DUF3253 domain-containing protein: a two-helix minibinder and its swaps

The target is a DUF3253 domain-containing protein from a Planctomycetaceae bacterium, and the chain used here may be only one domain of it.

Target sequence: MQASDTLTPQLRDHCTQVLEAYLIRDAASRSASPDYSGWLDRITRMDGLTARDLTSAHGFLIAEGLLRFEITGRSVGLQYQVSTLGRDMLRKANATSEEDEPDARTDVEEPDTRSAA

The binder is a 66-residue minibinder made mostly of two helices.

Starting binder sequence: DEAEEEEEEELLERKMRRFLSRLARLLREFRETDDSEERREIKADIRGFLRVYREILRERRRRRRR

Computed backbone of the complex, before any changes:
Amino acid sequence: MQASDTLTPQLRDHCTQVLEAYLIRDAASRSASPDYSGWLDRITRMDGLTARDLTSAHGFLIAEGLLRFEITGRSVGLQYQVSTLGRDMLRKANATSEEDEPDARTDVEEPDTRSAA
Amino acid sequence: DEAEEEEEEELLERKMRRFLSRLARLLREFRETDDSEERREIKADIRGFLRVYREILRERRRRRRR
Repeated sequence: MQASDTLTPQLRDHCTQVLEAYLIRDAASRSASPDYSGWLDRITRMDGLTARDLTSAHGFLIAEGLLRFEITGRSVGLQYQVSTLGRDMLRKANATSEEDEPDARTDVEEPDTRSAA
Repeated sequence: DEAEEEEEEELLERKMRRFLSRLARLLREFRETDDSEERREIKADIRGFLRVYREILRERRRRRRR
């Protein structure tokens, strides 16, 4: 189980959180400024994640093409943007969660370890 | 199951190629930018890349041993 299968589950959770945070900031920035370029400053702090966790999450997200970066040539660091692929991944994750979540009823109510086979 | 393992290996190799292409871009940008904030953040992204890459290689090695 070592969670090395697809990366550790912890890193996967962190990547999802970071990606969602960028989308939230994107929506907020788009609402707050008509001049918003679509690119965001690096997220350097998040509750529950260390700086090392953020570094690893950024590395994974960029490597997978879920988060894009841009060079501006100004003293503001890199700019970041969730890619179309990243939006799709979150949409699928949310849809799966929402669809399954509403219904503990119809289903697998953890019935029991009995032997349904 | 060997077919499943083979498919998984090919997916990992394709991911690795895309990974390395994106890393090459980061390395190129690091060499070309003079802006200290950008250099610092590119370095952080490279560091994160290498951590993830190392874990992928360790997992691949672990699977091949099995």

Nothing here has been measured: the structures are modelled, and every effect on binding is a computed judgement drawn from how a structure prediction model rates the interface.

The site on the target has three parts. One is a helical surface running from R52 to E64, with greasy or small residues (F60, I62, A63) and an acid at its end (E64). Next to it are two strand residues, F69 and Y80. The third is a loop from I71 to L78, which offers backbone as well as the side chains of I71 and L78. In the starting model, binder helix 1 lies along A63, E64, F69 and I71. K15 forms a salt bridge with E64, F19 rests on A63, and R25 and L26 cover F69. Binder helix 2 takes the loop and the rest of the helical surface. E38 and E41 bond to loop backbone, I42 sits on I71 and L78, D45 pairs with target R42, and F49 and V52 cover I62, A63 and F60. Each swap below is made on the best design so far and compared with it.

With R25W in place, the target is predicted to be engaged worse than by the best design so far. R25 is on helix 1, where its side chain hydrogen-bonds to the backbone of target F69 and also lies against that ring. The model gives no placement for W25 that can be trusted, so the new contacts are unknown. Tryptophan is aromatic like F69 but has no positive charge, and losing the arginine's bond probably costs something. The starting design stays in place.

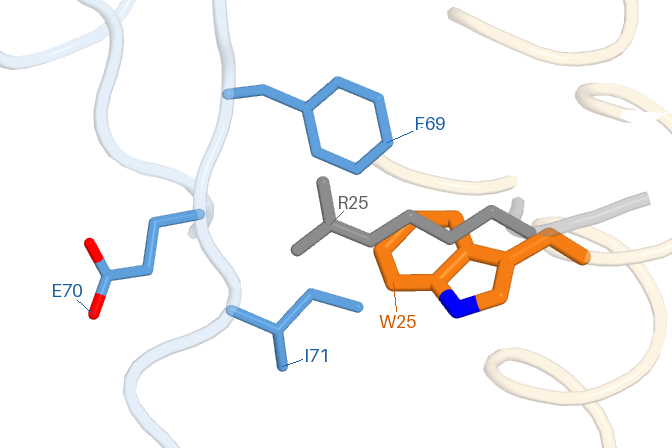
R25W, with the old side chain in gray, the new one in orange and target residues F69, E70 and I71 in blue. Only one of the repeated predictions is pictured each time, with dashes for its possible hydrogen bonds; the text follows the consensus of the predictions, so the two can differ.

The outcome of L26Y together with E37D is a predicted loss of binding to the target. L26, on helix 1, covers target F69. E37, at the start of helix 2, only comes near S75, V76 and G77 in the target loop. Neither new side chain has a reliable modelled position. Tyrosine is bulkier and more polar than leucine, which may suit the greasy spot at F69 less well, but the two swaps came together and the blame can't be divided. The best design so far is unchanged.

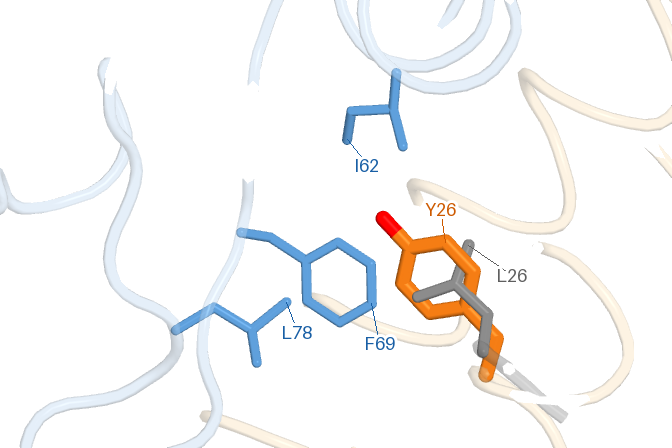
L26Y, shown with target residues I62, F69 and L78.

Scored R22I with E41Y. Verdict: a predicted loss. R22, on helix 1, hydrogen-bonds through its side chain to the backbone of target A63. E41, on helix 2, lies against target R42 and L78 and bonds to the backbone of L78. Isoleucine can't make a side-chain hydrogen bond, and tyrosine has no negative charge to offer R42, so both swaps may contribute. The model is unsure where either one goes, and the pair is not kept.

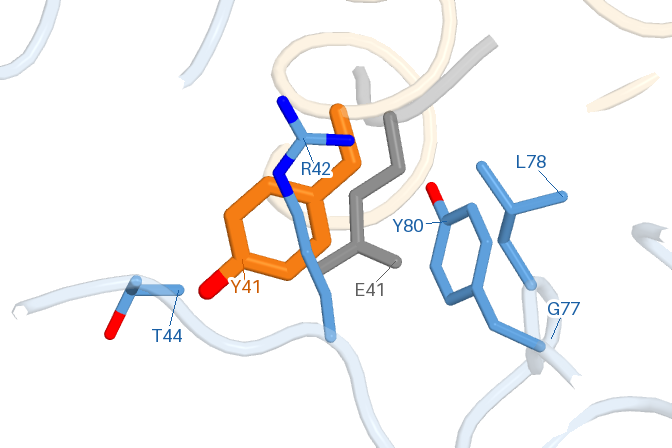
E41Y, shown with target residues R42, T44, G77, L78 and Y80.

It seems that the R22K variant binds the target less strongly than the best design so far, as far as the model can tell. The position is the same one on helix 1, beside the backbone of target A63. Lysine keeps the positive charge, so charge alone doesn't appear to be what matters here. K22 has no dependable placement, so the contacts can't say more. R22 stays.

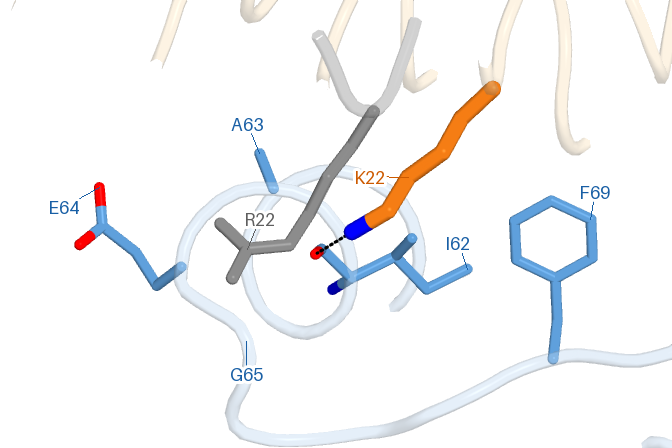
R22K, shown with target residues I62, A63, E64, G65 and F69.

Applied to this binder, R22G is predicted to be detrimental to binding the target. Glycine has no side chain, so the bond from R22 to the backbone of target A63 cannot be replaced in kind. Glycine also tends to loosen a helix, which may add to the cost. The modelled position of G22 is uncertain, and the swap is dropped.

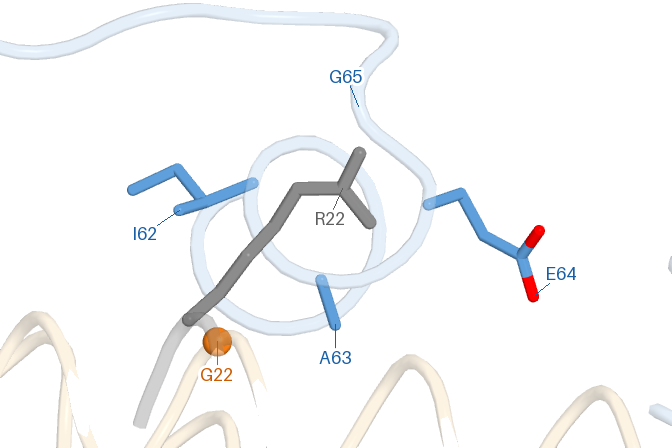
R22G, shown with target residues I62, A63, E64 and G65.

The way I see it, D45I is a non-event for binding, at least by prediction. D45, on helix 2, has a salt bridge with target R42, a hydrogen bond to target Y80, and packing against I62 and Y80. I45 keeps the packing but loses the charge pair and the bond, while the binder's E41 picks up a hydrogen bond to Y80. Greasy contact plus that new bond may roughly make up for the lost polar ones. With no gain, D45 is retained.

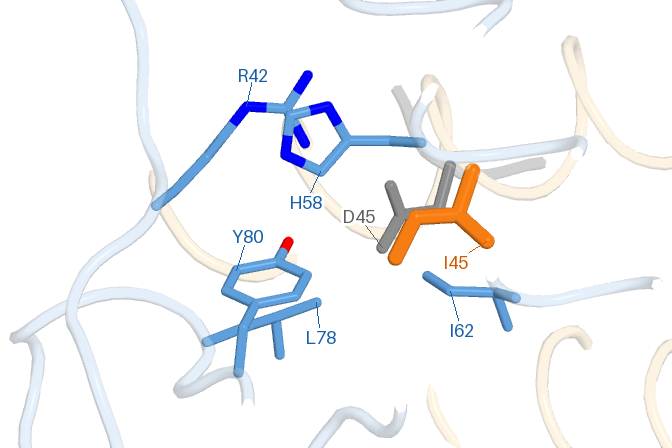
D45I, shown with target residues R42, H58, I62, L78 and Y80.

With R22E in place, the target is predicted to be engaged worse than by the best design so far. The swap reverses the charge at the spot where R22 bonds to the backbone of target A63. Target E64 is next along the chain, and a second acid nearby is likely to be unwelcome. E22 itself is not placed with any confidence, so this stays a guess. The swap is not carried forward.

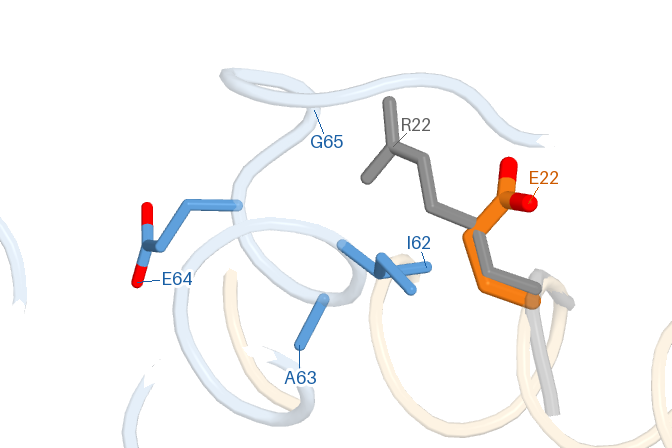
R22E, with the variant laid onto the earlier design's pose, alongside target residues I62, A63, E64 and G65.

The outcome of F49L is a predicted gain in binding to the target. F49, on helix 2, rests on target I62 and A63; L49 rests on G59 and A63. Leucine is smaller but still greasy, which probably suits these small residues. Around it, binder R22 now bonds to the backbone of I62 and lies against that residue, and R51 gains a hydrogen bond to S56. F19 loses its packing on A63, and E41 its packing on L78. F49L becomes the best design so far.

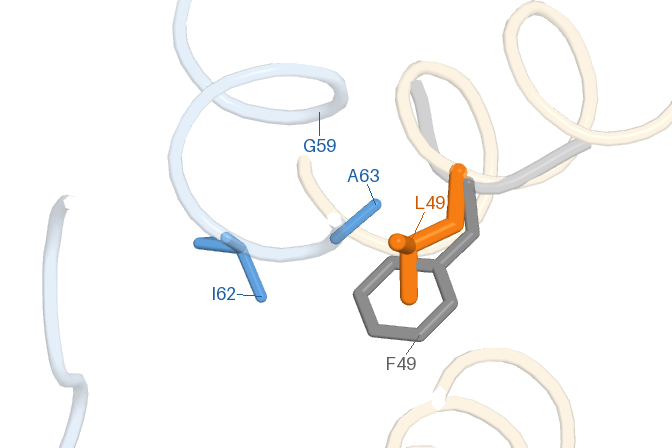
F49L, with the old binder laid onto the new pose, alongside target residues G59, I62 and A63.

Scored V52Q. Verdict: a large loss, by prediction. V52, on helix 2, is tucked against target F60 and A63. Glutamine is polar and longer, so it is probably a poor partner for that greasy surface. The model can't settle on a position for Q52. The F49L design stands.

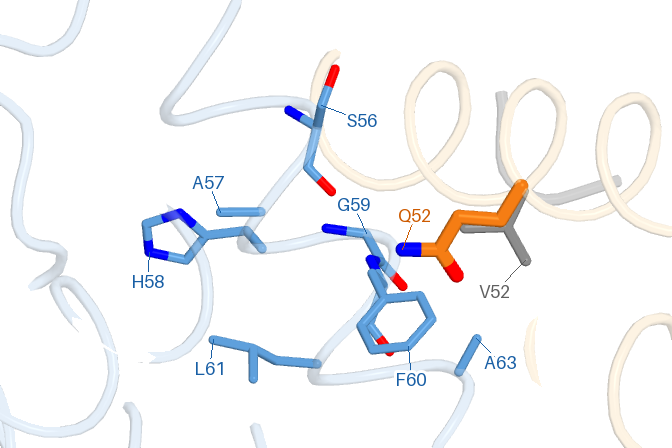
V52Q, with the variant laid onto the earlier design's pose, alongside target residues S56, A57, H58, G59, F60, L61 and A63.

It seems that the R22T, R65A variant binds the target more strongly than the best design so far, on the model's reckoning. T22 gives up the arginine's bond to the backbone of target I62 but rests on both I62 and A63. R65, near the end of helix 2, has no steady target contact before or after. Elsewhere, K15 gains a hydrogen bond to T6 and packing on E64, and F19 is back on A63, while R25 loses a salt bridge with E70. Threonine's smaller size may let the helix sit better, but the swaps weren't separated. Both are carried forward.

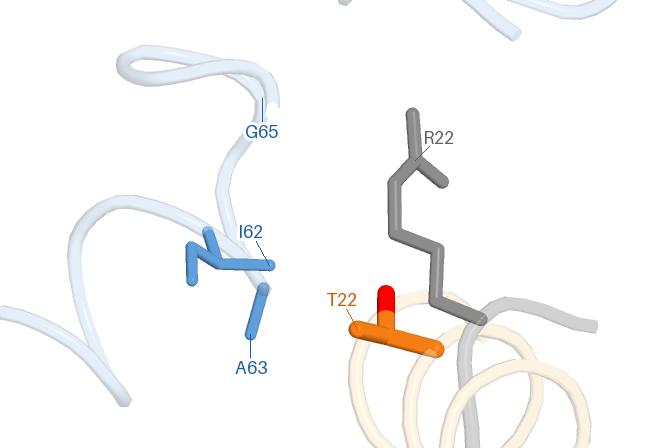
R22T, shown with target residues I62, A63 and G65.

Applied to this binder, I56A is predicted to be strongly detrimental to binding the target. I56 is on helix 2 and has no steady target contact, and neither does A56. Even so, T22 loses its packing on I62 and A63, and E38 loses its bond to the backbone of T72. Alanine is much smaller, so I56 may matter for support inside the binder, though the target contacts can't show that. I56 is restored.

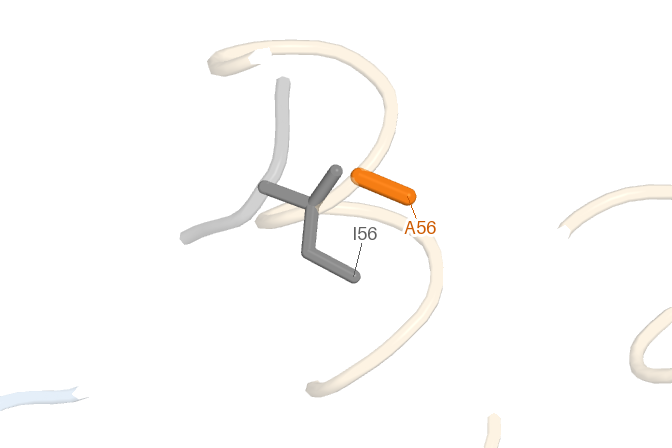
I56A, where no target residue is close enough to be drawn.

The way I see it, R18V is a loss for binding, and a large one by prediction. R18, on helix 1, has a salt bridge with target E64. V18 is uncharged, can't replace it, and only comes near A63. K15 also loses its contacts with T6 and E64, and T22 its packing on I62; R25 regains a salt bridge with E70. The likeliest reason is the missing positive charge next to E64. The swap is rejected.

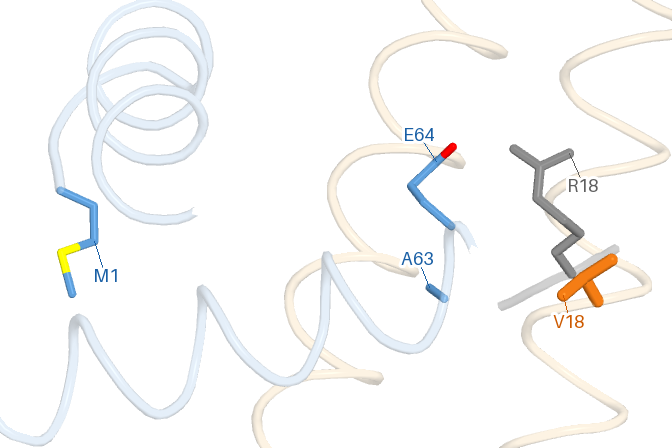
R18V, shown with target residues M1, A63 and E64.

With L12D in place, the target is predicted to be engaged worse than by the best design so far. L12, near the start of helix 1, only brushes target T6, and D12 has no steady contact at all. K15 also stops packing on E64. Trading a greasy residue for a charged one may be the cause, though so light a contact explains little. L12 stays.

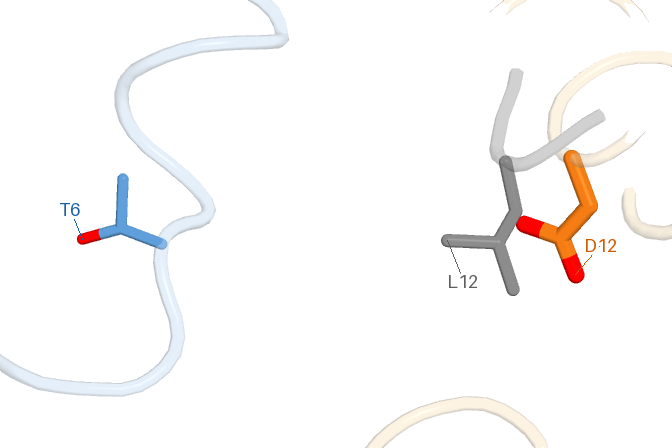
L12D, shown with target residue T6.

The outcome of E38D with V52L is a large predicted loss of binding to the target. E38 bonds to the backbone of target T72 and G73 and packs on G77 and L78. The shorter D38 bonds to the backbone of G77 instead and packs only there. V52 lies on L11 and F60, while L52 lies on F60 and A63. K15 and F19 on helix 1 also lose contacts. The shorter acid may not reach as much of the loop, but the pair can't be untangled. Neither swap is kept.

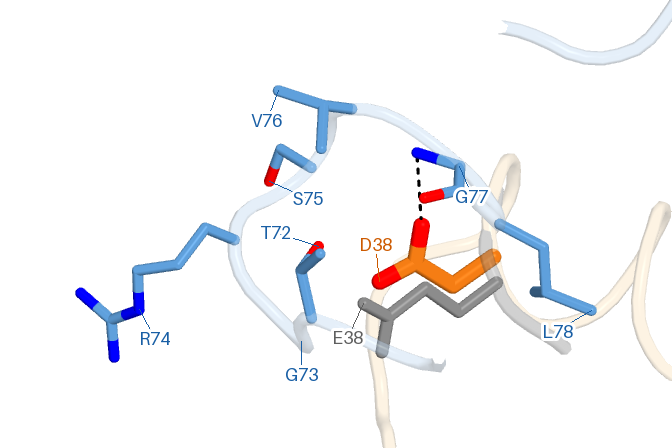
E38D, shown with target residues T72, G73, R74, S75, V76, G77 and L78.

Scored E29Q. Verdict: a predicted loss. E29, at the far end of helix 1, rests on target I71, and Q29 does the same. The recorded losses are at K15, which no longer contacts T6 or E64. Glutamine removes a negative charge, but these contacts don't explain why that should hurt. E29 remains.

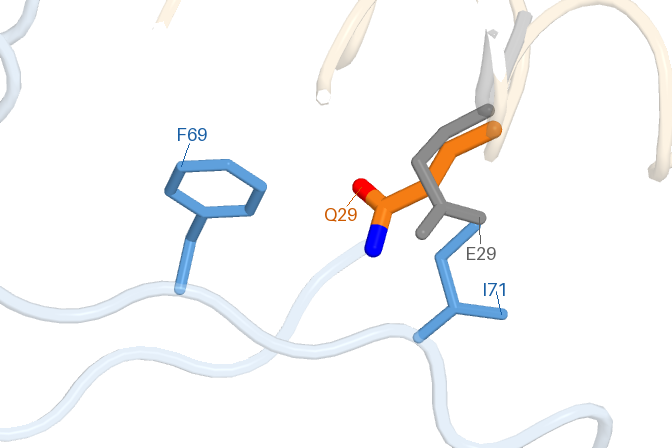
E29Q, shown with target residues F69 and I71.

It seems that the E41D variant binds the target more strongly than the best design so far, according to the model. E41 packs on target R42 and L78 and bonds to the backbone of L78. D41 keeps the bond and the packing on L78 but lets go of R42. E37 gains a bond to the backbone of V76 and V52 gains packing on S56, while R51 loses a bond to the backbone of R52. A shorter acid may fit more neatly here. E41D is carried forward.

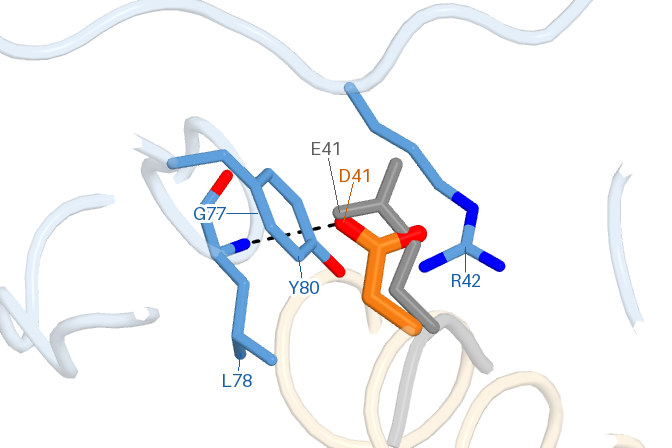
E41D, shown with target residues R42, G77, L78 and Y80.

Applied to this binder, T22R with R47A is predicted to be strongly detrimental to binding the target. R22 keeps the packing on target I62 and A63 and adds a bond to the backbone of I62. At 47, on helix 2, both the old and new residues only come near T55. Meanwhile F19 loses packing on F60 and E64, and E37 its bond to V76. The larger arginine may be crowding its neighbours, but R47A came along too. The best design so far keeps T22 and R47.

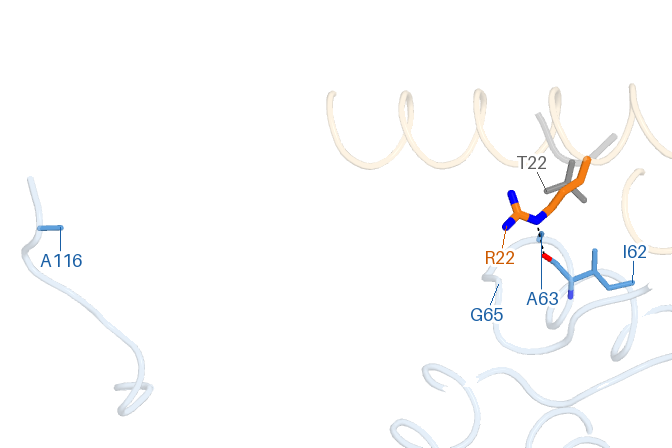
T22R, shown with target residues I62, A63, G65 and A116.

The way I see it, I56A is a loss for binding when tried on this newer background, again by prediction. Here I56 comes close to target T6 without really engaging it, and A56 has no steady contact. K15 loses packing on E64, and F19 loses packing on F60 and E64. As before, the smaller side chain may weaken the binder's own packing, which these contacts can't confirm. I56 is kept.

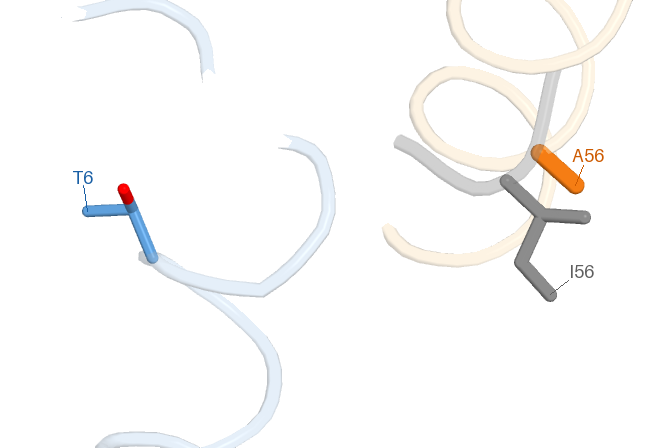
I56A, shown with target residue T6.

With E55M and R63K in place, the target is predicted to be engaged far worse than by the best design so far. Both positions are on helix 2. E55 has no steady target contact, and M55 only approaches L7 and L11. R63 is near T6, and K63 is near D5. F19 loses its packing on F60 and E64, and E38 its bond to the backbone of T72. The direct contacts are too slight to explain so large a drop. Neither swap is adopted.

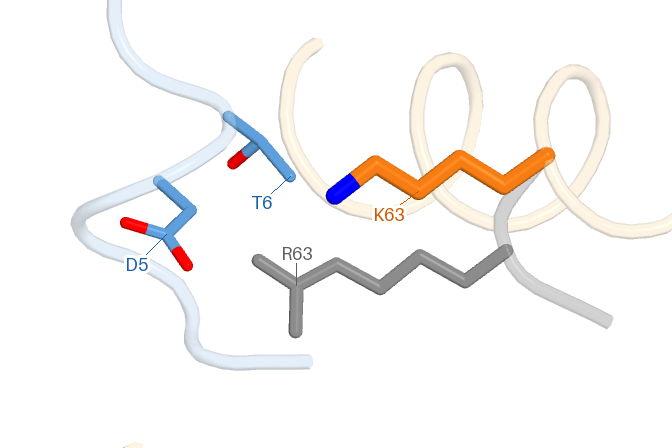
R63K, shown with target residues D5 and T6.

The best design overall is therefore the one with R22T, E41D, F49L and R65A, and it is predicted to bind far better than the start.

Final binder sequence: DEAEEEEEEELLERKMRRFLSTLARLLREFRETDDSEERRDIKADIRGLLRVYREILRERRRRRAR

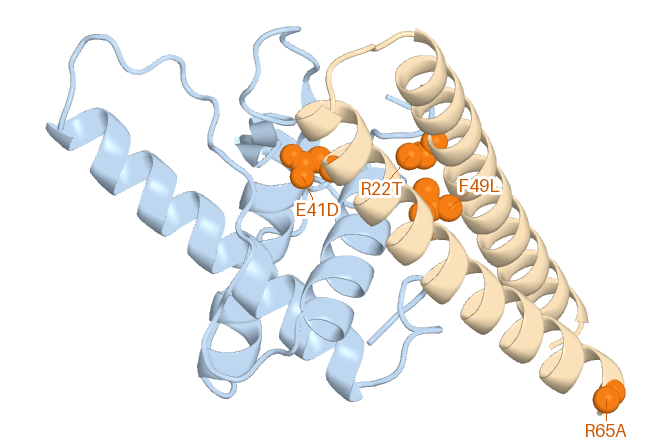
The whole final complex, with the target in pale blue, the binder in pale orange and the side chains that differ from the start as orange spheres.

What the predictions favor is a binder whose two helices each do a separate job. On helix 1, positive side chains at 15 and 18 face target E64, and losing the one at 18 is costly. F19 covers F60, A63 and E64. R25 and L26 cover F69; tryptophan at 25 looks worse, while the case against tyrosine at 26 is clouded by its partner swap. At 22, lysine, glutamate and glycine each look worse than arginine in the starting design. Threonine looks better later on, but only alongside R65A, so that lesson is tentative.

On helix 2, acids at 37, 38 and 41 bond to the backbone of the 72–78 loop. Length seems to matter: aspartate is favored at 41, while at 38 it appears only in a losing pair. I42 covers I71 and L78. Position 49 favors leucine over phenylalanine against the small residues G59 and A63. Position 52 wants a greasy side chain against F60, and glutamine there is a large predicted loss; leucine is untested on its own. The charge at 45 looks replaceable, since isoleucine does about as well. Finally, residues with little target contact aren't automatically free to change: I56A is predicted to hurt on both backgrounds where it is tried.